The target was ArsD, the bacterial arsenical resistance operon transcriptional repressor.

Target sequence: MSETNSMIRLYYMPQSFPCGPGSSCCGPVGQSEEELREYVVQLESSLPGVKIQPIDMSQKLNLGRDLPAIKLLNTFGAAACPIFVLGGDVVSMGPPSIPELAHLLQERLAGAGTRSGEAVKA

Starting minibinder sequence: SPELEREFDRLMEEMKEEFGAEALQDMRDIFKAFKDQGPGGDYLMRMLLRLMRRELREKRRERRLRQHN

This is the structural model for those sequences.
Amino acid sequence: MSETNSMIRLYYMPQSFPCGPGSSCCGPVGQSEEELREYVVQLESSLPGVKIQPIDMSQKLNLGRDLPAIKLLNTFGAAACPIFVLGGDVVSMGPPSIPELAHLLQERLAGAGTRSGEAVKA
Amino acid sequence: SPELEREFDRLMEEMKEEFGAEALQDMRDIFKAFKDQGPGGDYLMRMLLRLMRRELREKRRERRLRQHN
């Protein structure tokens, strides 16, 4: 019997500047490598047993596994990123605060444990 | 929440003039999926509304710029 760590997929678009660098009309879109590292390091530190897998949405995606994120990207473009997916469910989209996201994930993981806990009939 | 559902419906009506039926249906499907998640879904519904408002503003801005070309 093996219990796997909870895997959270972090879908991101590499940072770009649609209005050109230095424009005040619109800022950069997507995430820098440093922003992604902060999400991974801080969330894994806050949530023991969680692994965060970053996925570059500008690369080839798996339609079966990545469909929830692909739908958001198709609908909203890079503004939907970063997208966090746990067990096929979107749990965050757009840049979250790390403390708020950690709280949401703690509640979701506690709920998942309860749901899968015990199915014994007396 | 009923408030989030009312705001979604209002925003969908405004977006009908700027977005095609396929895009509108995708937004409806996403909203329903977030509503069905239960306790955490309110946060996601609020984020969805924020993104929808941003998209509507961008579409209206693009139309204005095209009219002055």

Every structure and every effect on binding described here was predicted by computer, so each is at best a reasonable guess and none is a measurement.

The first round made two changes to the binder, Q37N and L48R, and predicted binding was weaker. Gln37, on the binder's second helix, had hydrogen-bonded to the target's Val90 backbone and to its Arg108. Leu48, on the third helix, had rested against the target's Phe76 and Met93. The variant could not be placed reliably, so a shorter reach at 37 and a charge on a hydrophobic patch were only possible explanations. The starting design remained the template, the best design so far and the one to be changed next.

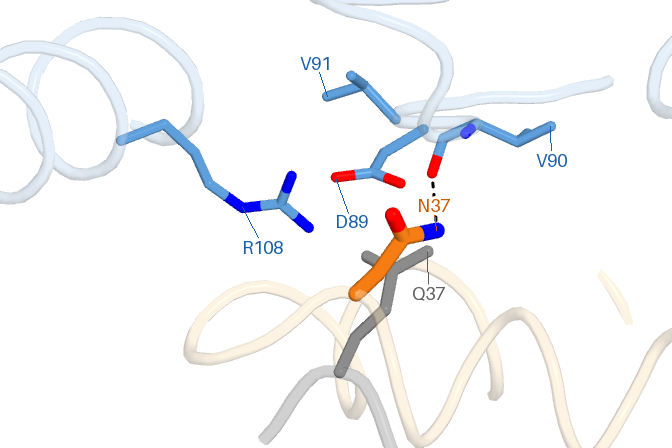
Q37N is shown near the target's Asp89, Val90, Val91 and Arg108, with the old side chain gray, the new one orange and target residues blue. Here and below, any dashes link polar atoms that lie close in one sampled model; the description keeps to bonds found in a majority of the models.

Round two tried Q37M alone, and the calculation disfavored it. Again the binder's position was uncertain. Methionine has roughly the reach of glutamine but lacks its amide, which suggested that the hydrogen bonds to the target's Val90 and Arg108 had been useful.

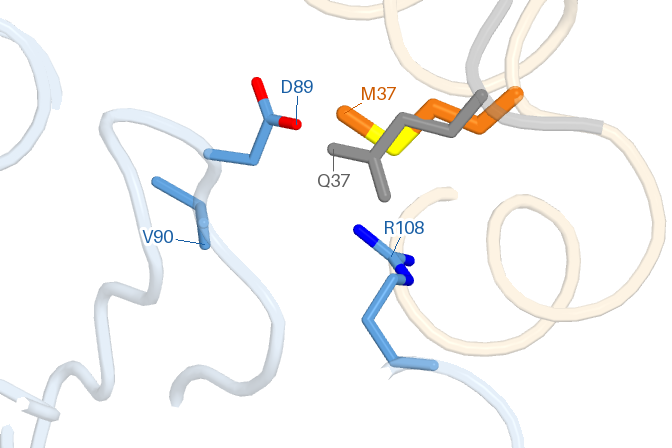
Q37M is shown by the target's Asp89, Val90 and Arg108, with the variant laid onto the earlier design's pose.

With M15S and Q37R in round three, the modelled interface improved. Position 15, on the binder's first helix, had no lasting contact with the target before or after. Arg37 kept the hydrogen bond to the target's Val90 backbone and leaned against its Asp89, though it now put a positive charge beside the target's Arg108. A long hydrogen-bond donor seemed to suit the site, but the two changes were not separated. Both entered the template.

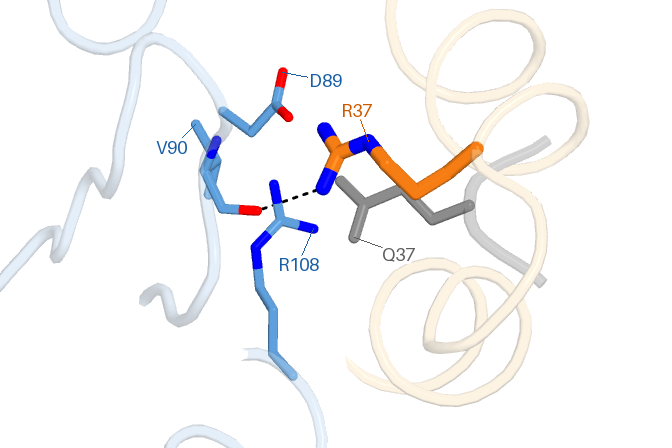
Q37R is shown with the target's Asp89, Val90 and Arg108.

Round four combined M27I with Y43L, and predicted binding was reduced. The binder's Met27, on the second helix, had covered the target's Thr75 and Phe76, while Tyr43, on the third, had lain against the target's Glu100 and Leu104. No dependable pose emerged. Either the branched isoleucine or the smaller leucine could have spoiled the fit.

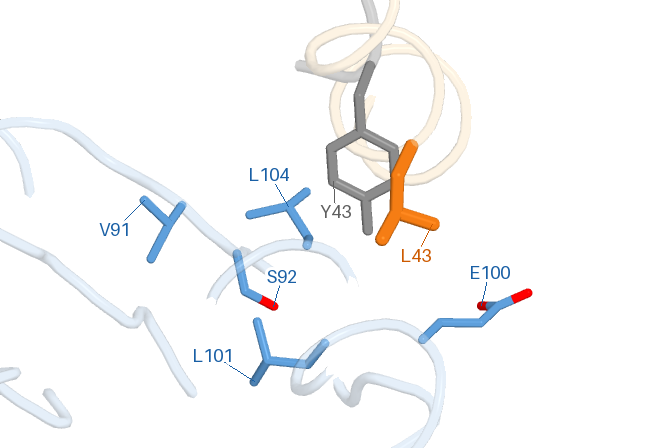
Y43L is shown among the target's Val91, Ser92, Glu100, Leu101 and Leu104.

In round five, E55K was predicted to improve binding greatly. Glu55, on the binder's third helix, had only grazed the target's Phe76 and Ala79, whereas lysine settled against Phe76. Its longer hydrocarbon stem and positive charge are generally better suited to an aromatic ring than a carboxylate is, although so modest a new contact hardly explained the size of the gain. Lys55 joined the template.

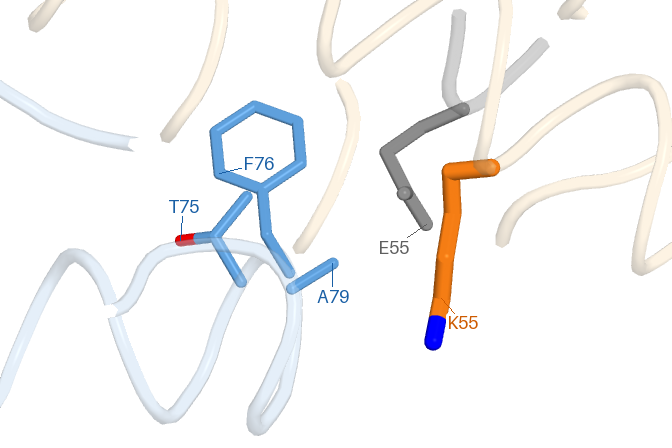
E55K is shown beside the target's Thr75, Phe76 and Ala79.

Round six brought M27V and R37A, and the modelled interface deteriorated sharply. Valine still touched the target's Thr75 and Phe76. Alanine, however, gave up both the hydrogen bond to the target's Val90 and the contact with Asp89, merely brushing Arg108, and the binder's Tyr43 came away from the target's Ser92. Shortening residue 37 was the more visible loss, though valine may have contributed.

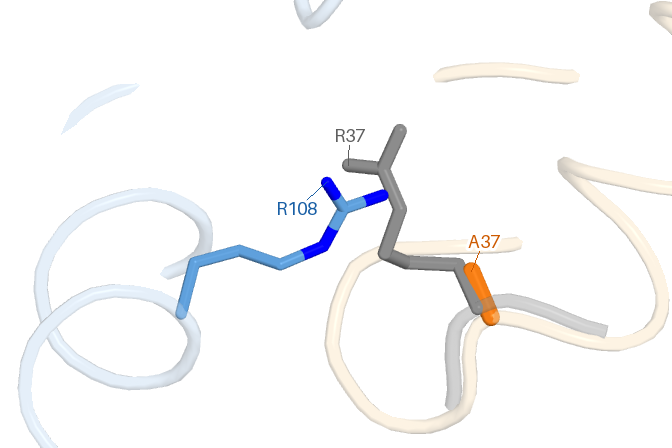
R37A is shown near the target's Arg108, with the old binder laid onto the new pose.

K16R and Y43L, in round seven, were disfavored by the calculation. Neither residue at binder position 16 engaged the target steadily. Tyr43 had hydrogen-bonded to the target's Ser92 and lain across Ser92, Glu100 and Leu104, but leucine scarcely reached Leu104. The salt bridge from the binder's Arg46 to the target's Glu100 also disappeared. Leucine was probably too small to span this surface.

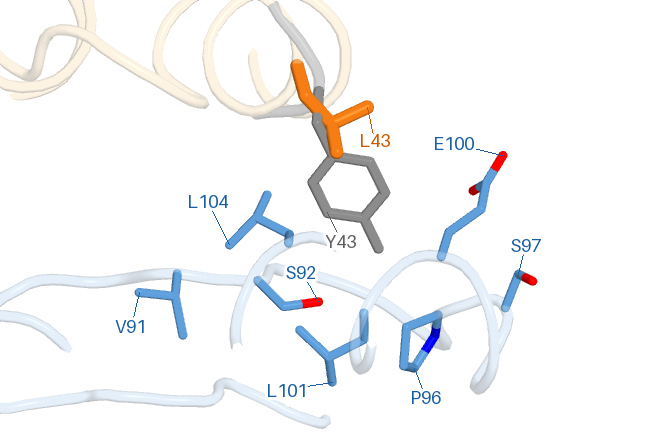
Y43L is shown with the target's Val91, Ser92, Pro96, Ser97, Glu100, Leu101 and Leu104.

Round eight paired Y43F with L48T, and predicted binding was stronger. Phenylalanine lost the hydrogen bond to the target's Ser92 but still covered Ser92, Glu100 and Leu104, implying that the ring mattered more than the hydroxyl. Thr48 kept leucine's contact with the target's Met93 but no longer reached Phe76. Elsewhere, the binder's Ile30 picked up the target's Thr75, and Lys55 eased away from Phe76. These shifts did not clearly explain the gain or assign it to either change, and both passed into the template.

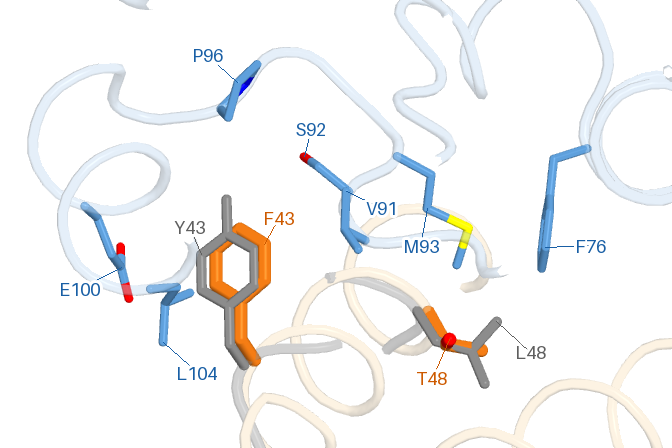
Y43F and L48T are shown with the target's Phe76, Val91, Ser92, Met93, Pro96, Glu100 and Leu104.

Round nine introduced P39G and M47Q, which were predicted to impair binding. Pro39, in a binder loop, had made no steady contact, while glycine formed a backbone hydrogen bond to the target's Arg108. On the third helix, Met47 had rested on the target's Met93 and Gly94; glutamine touched Ser92 and Met93, hydrogen-bonding to the former and to the latter's backbone. The binder's Phe19 gained the target's Thr75 and Phe76, and its Asp26 gained Lys71, but Met27 and Ile30 lost the target's Thr75, and Phe34 lost Val90. A more flexible loop may have let the second helix slip.

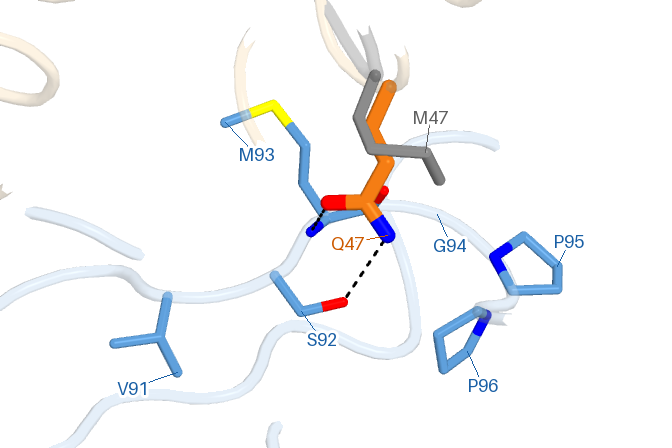
M47Q is shown along the target's Val91, Ser92, Met93, Gly94, Pro95 and Pro96.

Round ten tested A23Q with M47Q, and predicted binding was essentially unchanged. Gln47 formed the same hydrogen bonds as before. Gln23, on the binder's second helix, reached the backbone of the target's Thr75, where alanine had made no regular contact. The binder's Phe43 gained the target's Leu101, but Met27 lost Thr75. The extra hydrogen bonds brought no net benefit, and the template stood.

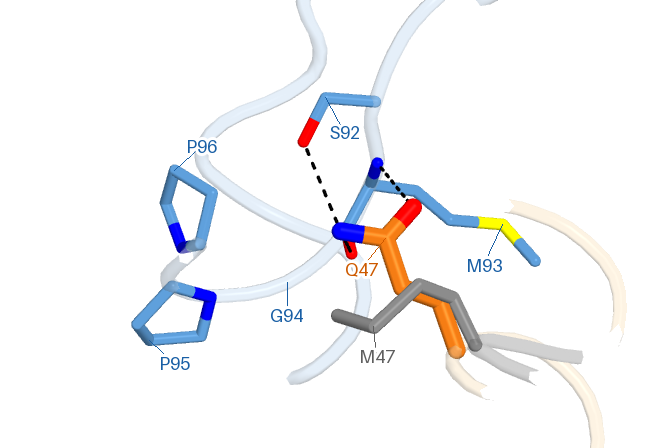
M47Q is shown next to the target's Ser92, Met93, Gly94, Pro95 and Pro96.

After M27N and R46L in round eleven, predicted binding was much weaker. The short, polar asparagine hardly met the target's Thr75 and Phe76, which methionine had covered. Leucine could not replace the salt bridge between the binder's Arg46 and the target's Glu100, and the binder's Thr48 also lost the target's Met93. Hydrophobic packing and a charge pair went together, so either could have accounted for the drop.

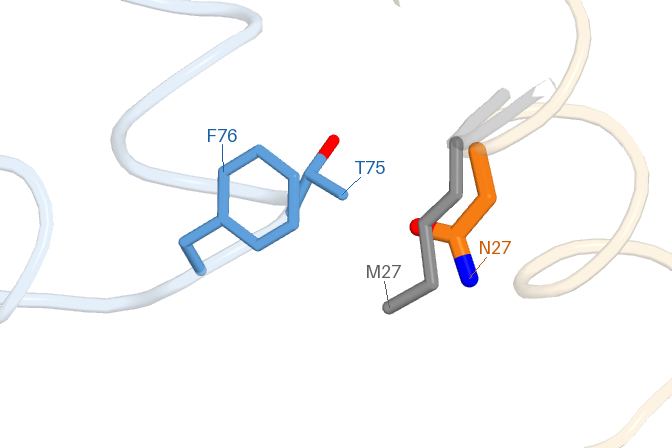
M27N is shown facing the target's Thr75 and Phe76.

Round twelve took M47Q by itself, and the modelled interface was about as good as before. Glutamine traded methionine's contact with the target's Gly94 for hydrogen bonds to Ser92 and the Met93 backbone, while the binder's Phe43 again gained the target's Leu101. Perhaps the new bonds only repaid the cost of taking an amide out of water. This pointed to P39G, alone or in combination, as the liability in round nine. The template kept Met47.

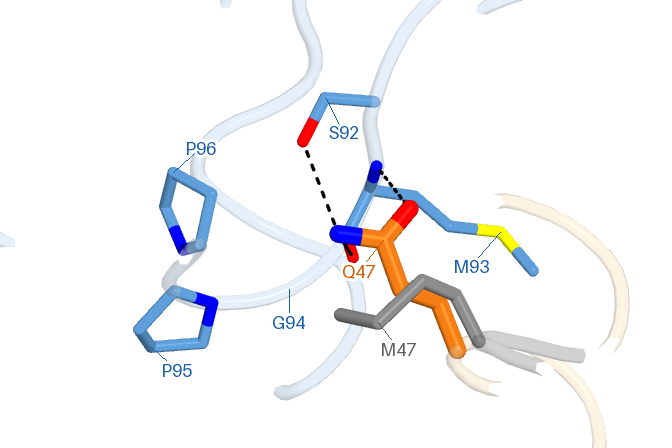
M47Q is shown against the target's Ser92, Met93, Gly94, Pro95 and Pro96.

Round thirteen restored the original glutamate with K55E, and the calculation disfavored it. Lysine now only skimmed the target's Thr75 and Phe76, and glutamate only skimmed Phe76. The result agreed with round five, but the contacts did not explain it; a longer-range effect of charge was one possibility.

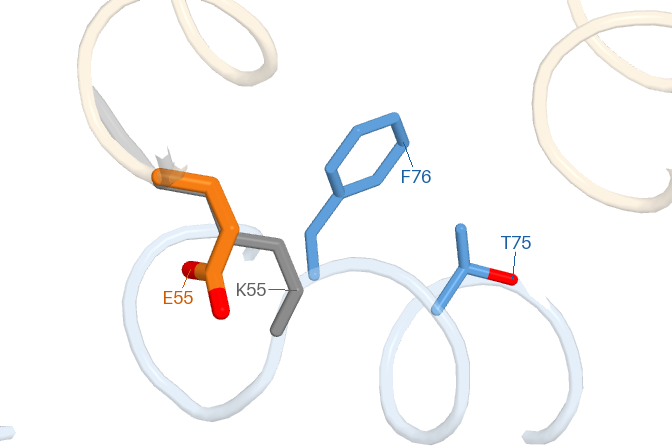
K55E is shown near the target's Thr75 and Phe76.

L44V and K55F, in round fourteen, were predicted to impair binding severely. The binder's Leu44 had lain along the target strand formed by Val90, Val91 and Ser92, and Lys55 had sat loosely beside the target's Phe76. The variant found no convincing placement. Valine is shorter and less comfortable in a helix than leucine, and phenylalanine removed a charge that had seemed helpful, so both were suspects.

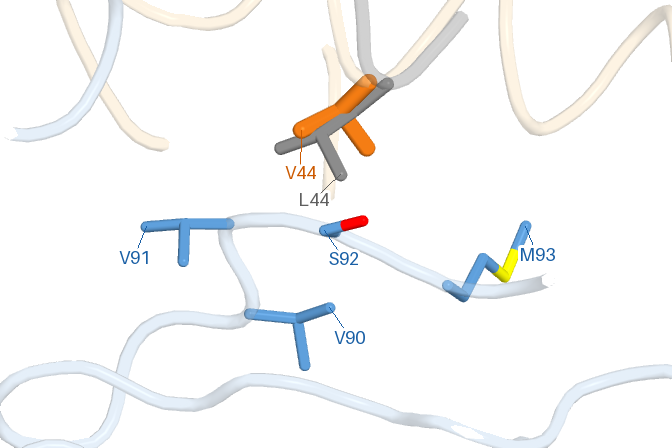
L44V is shown along the target's Val90, Val91, Ser92 and Met93.

In round fifteen, with R37I and L51M, the modelled interface deteriorated markedly. Isoleucine could not supply arginine's hydrogen bond to the target's Val90 backbone and made only glancing contact with Val90 and Arg108. The binder's Leu51 had nestled among the target's Phe76, Ala79, Ala80 and Met93, whereas methionine kept just Phe76 and Ala79, perhaps lacking the branched shape to fill the site. Renewed contact between the binder's Lys55 and the target's Phe76 did not compensate.

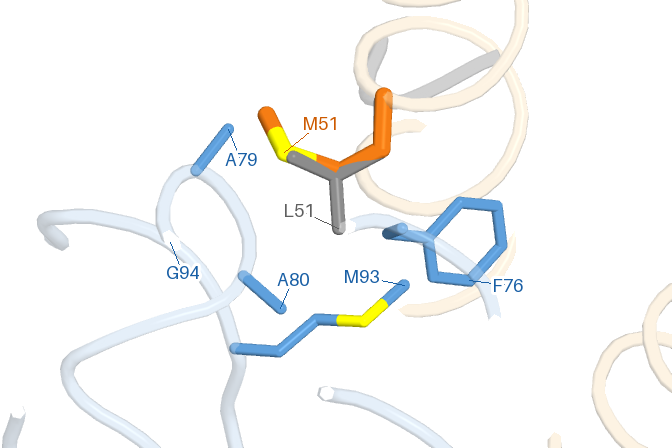
L51M is shown among the target's Phe76, Ala79, Ala80, Met93 and Gly94.

Round sixteen tried R37N with L44M, and predicted binding was reduced. Asn37 made no sustained contact, apparently too short to reach the target's Val90 backbone as arginine had. Met44 shifted along the target's strand, keeping Val91 and Ser92 and exchanging Val90 for Met93. Both changes thus loosened the hold on Val90, a plausible cause of the decline.

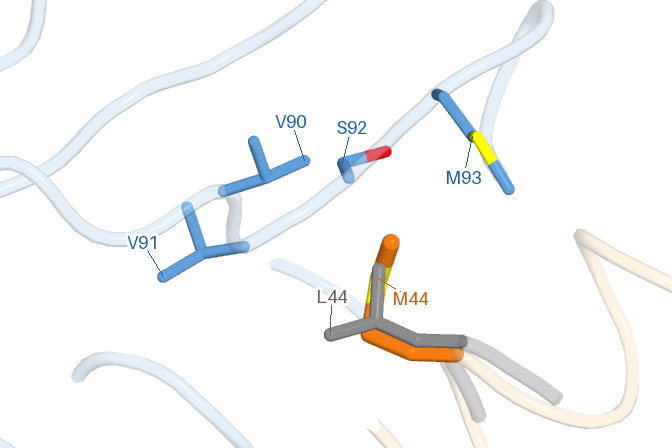
L44M is shown beside the target's Val90, Val91, Ser92 and Met93.

F43I and M52R, in round seventeen, were strongly disfavored by the calculation. The binder's Phe43 had spanned the target's Ser92, Glu100 and Leu104, and Met52 had leaned on the target's Phe76. The new complex was too uncertain to read. Losing the ring fitted the earlier results at 43, but replacing a hydrophobic contact with a charged residue could also have hurt.

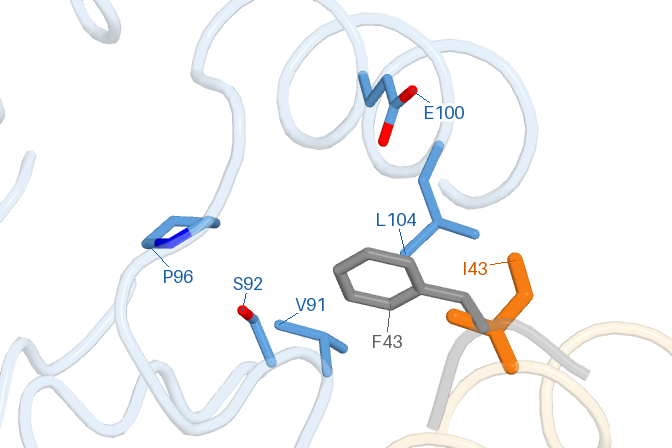
F43I is shown with the target's Val91, Ser92, Pro96, Glu100 and Leu104.

Round eighteen combined R37H with F43L, and predicted binding fell steeply. Histidine kept the hydrogen bond to the target's Val90 backbone and replaced the like-charge encounter with its Arg108 by another hydrogen bond. Leucine, though, only grazed the target's Glu100 and Leu104, where the ring had packed, and the binder's Thr48 lost the target's Met93. The missing ring seemed the likelier cause, although histidine was not tested alone.

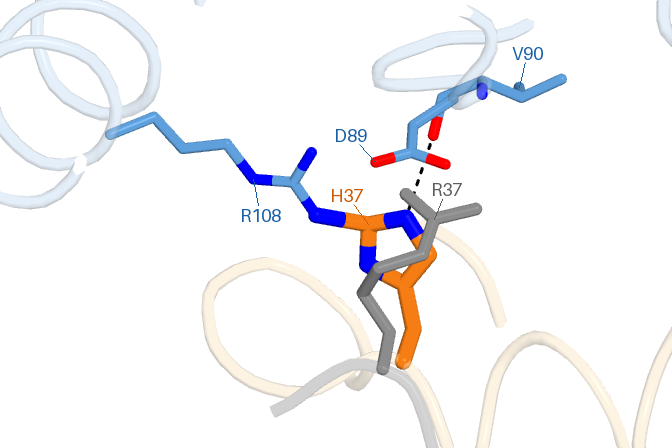
R37H is shown by the target's Asp89, Val90 and Arg108.

The best design was therefore the template from round eight, carrying M15S, Q37R, Y43F, L48T and E55K. Its predicted binding was far stronger than that of the starting design, and its interface was modelled with confidence.

Final sequence: SPELEREFDRLMEESKEEFGAEALQDMRDIFKAFKDRGPGGDFLMRMTLRLMRRKLREKRRERRLRQHN

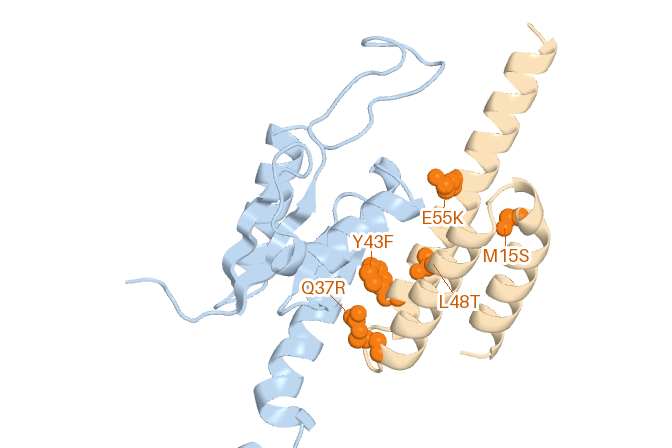
The whole final complex is shown with the target pale blue, the binder pale orange and the side chains that differ from the start as orange spheres.

Taken together, the predictions favored a largely hydrophobic face on the binder's second and third helices. Met27, Ile30, Leu51 and Met52 gathered around the target's Phe76, while Phe34, Leu44, Met47 and Thr48 covered its stretch from Val90 to Gly94. Methionine at 27 and leucine at 44 and 51 were preferred, though their replacements were always tested with a second change. Position 47 accepted either methionine or glutamine.

Around that face, the predictions favored an aromatic ring at binder position 43, over the target's Ser92, Glu100 and Leu104, and a long donor such as arginine at 37, reaching the target's Val90 backbone. The favored design also kept Arg46 paired with the target's Glu100. Lysine over glutamate at binder position 55 was the most directly tested preference, even though its structural basis stayed unclear.

The things to avoid, by these predictions, were short or nonpolar side chains at binder position 37, leucine or isoleucine at 43 and an acid at 55, and more tentatively arginine at 48 or 52 and glycine at 39. Extra hydrogen bonds did not by themselves improve the modelled interface, and they appeared a poor exchange for close packing.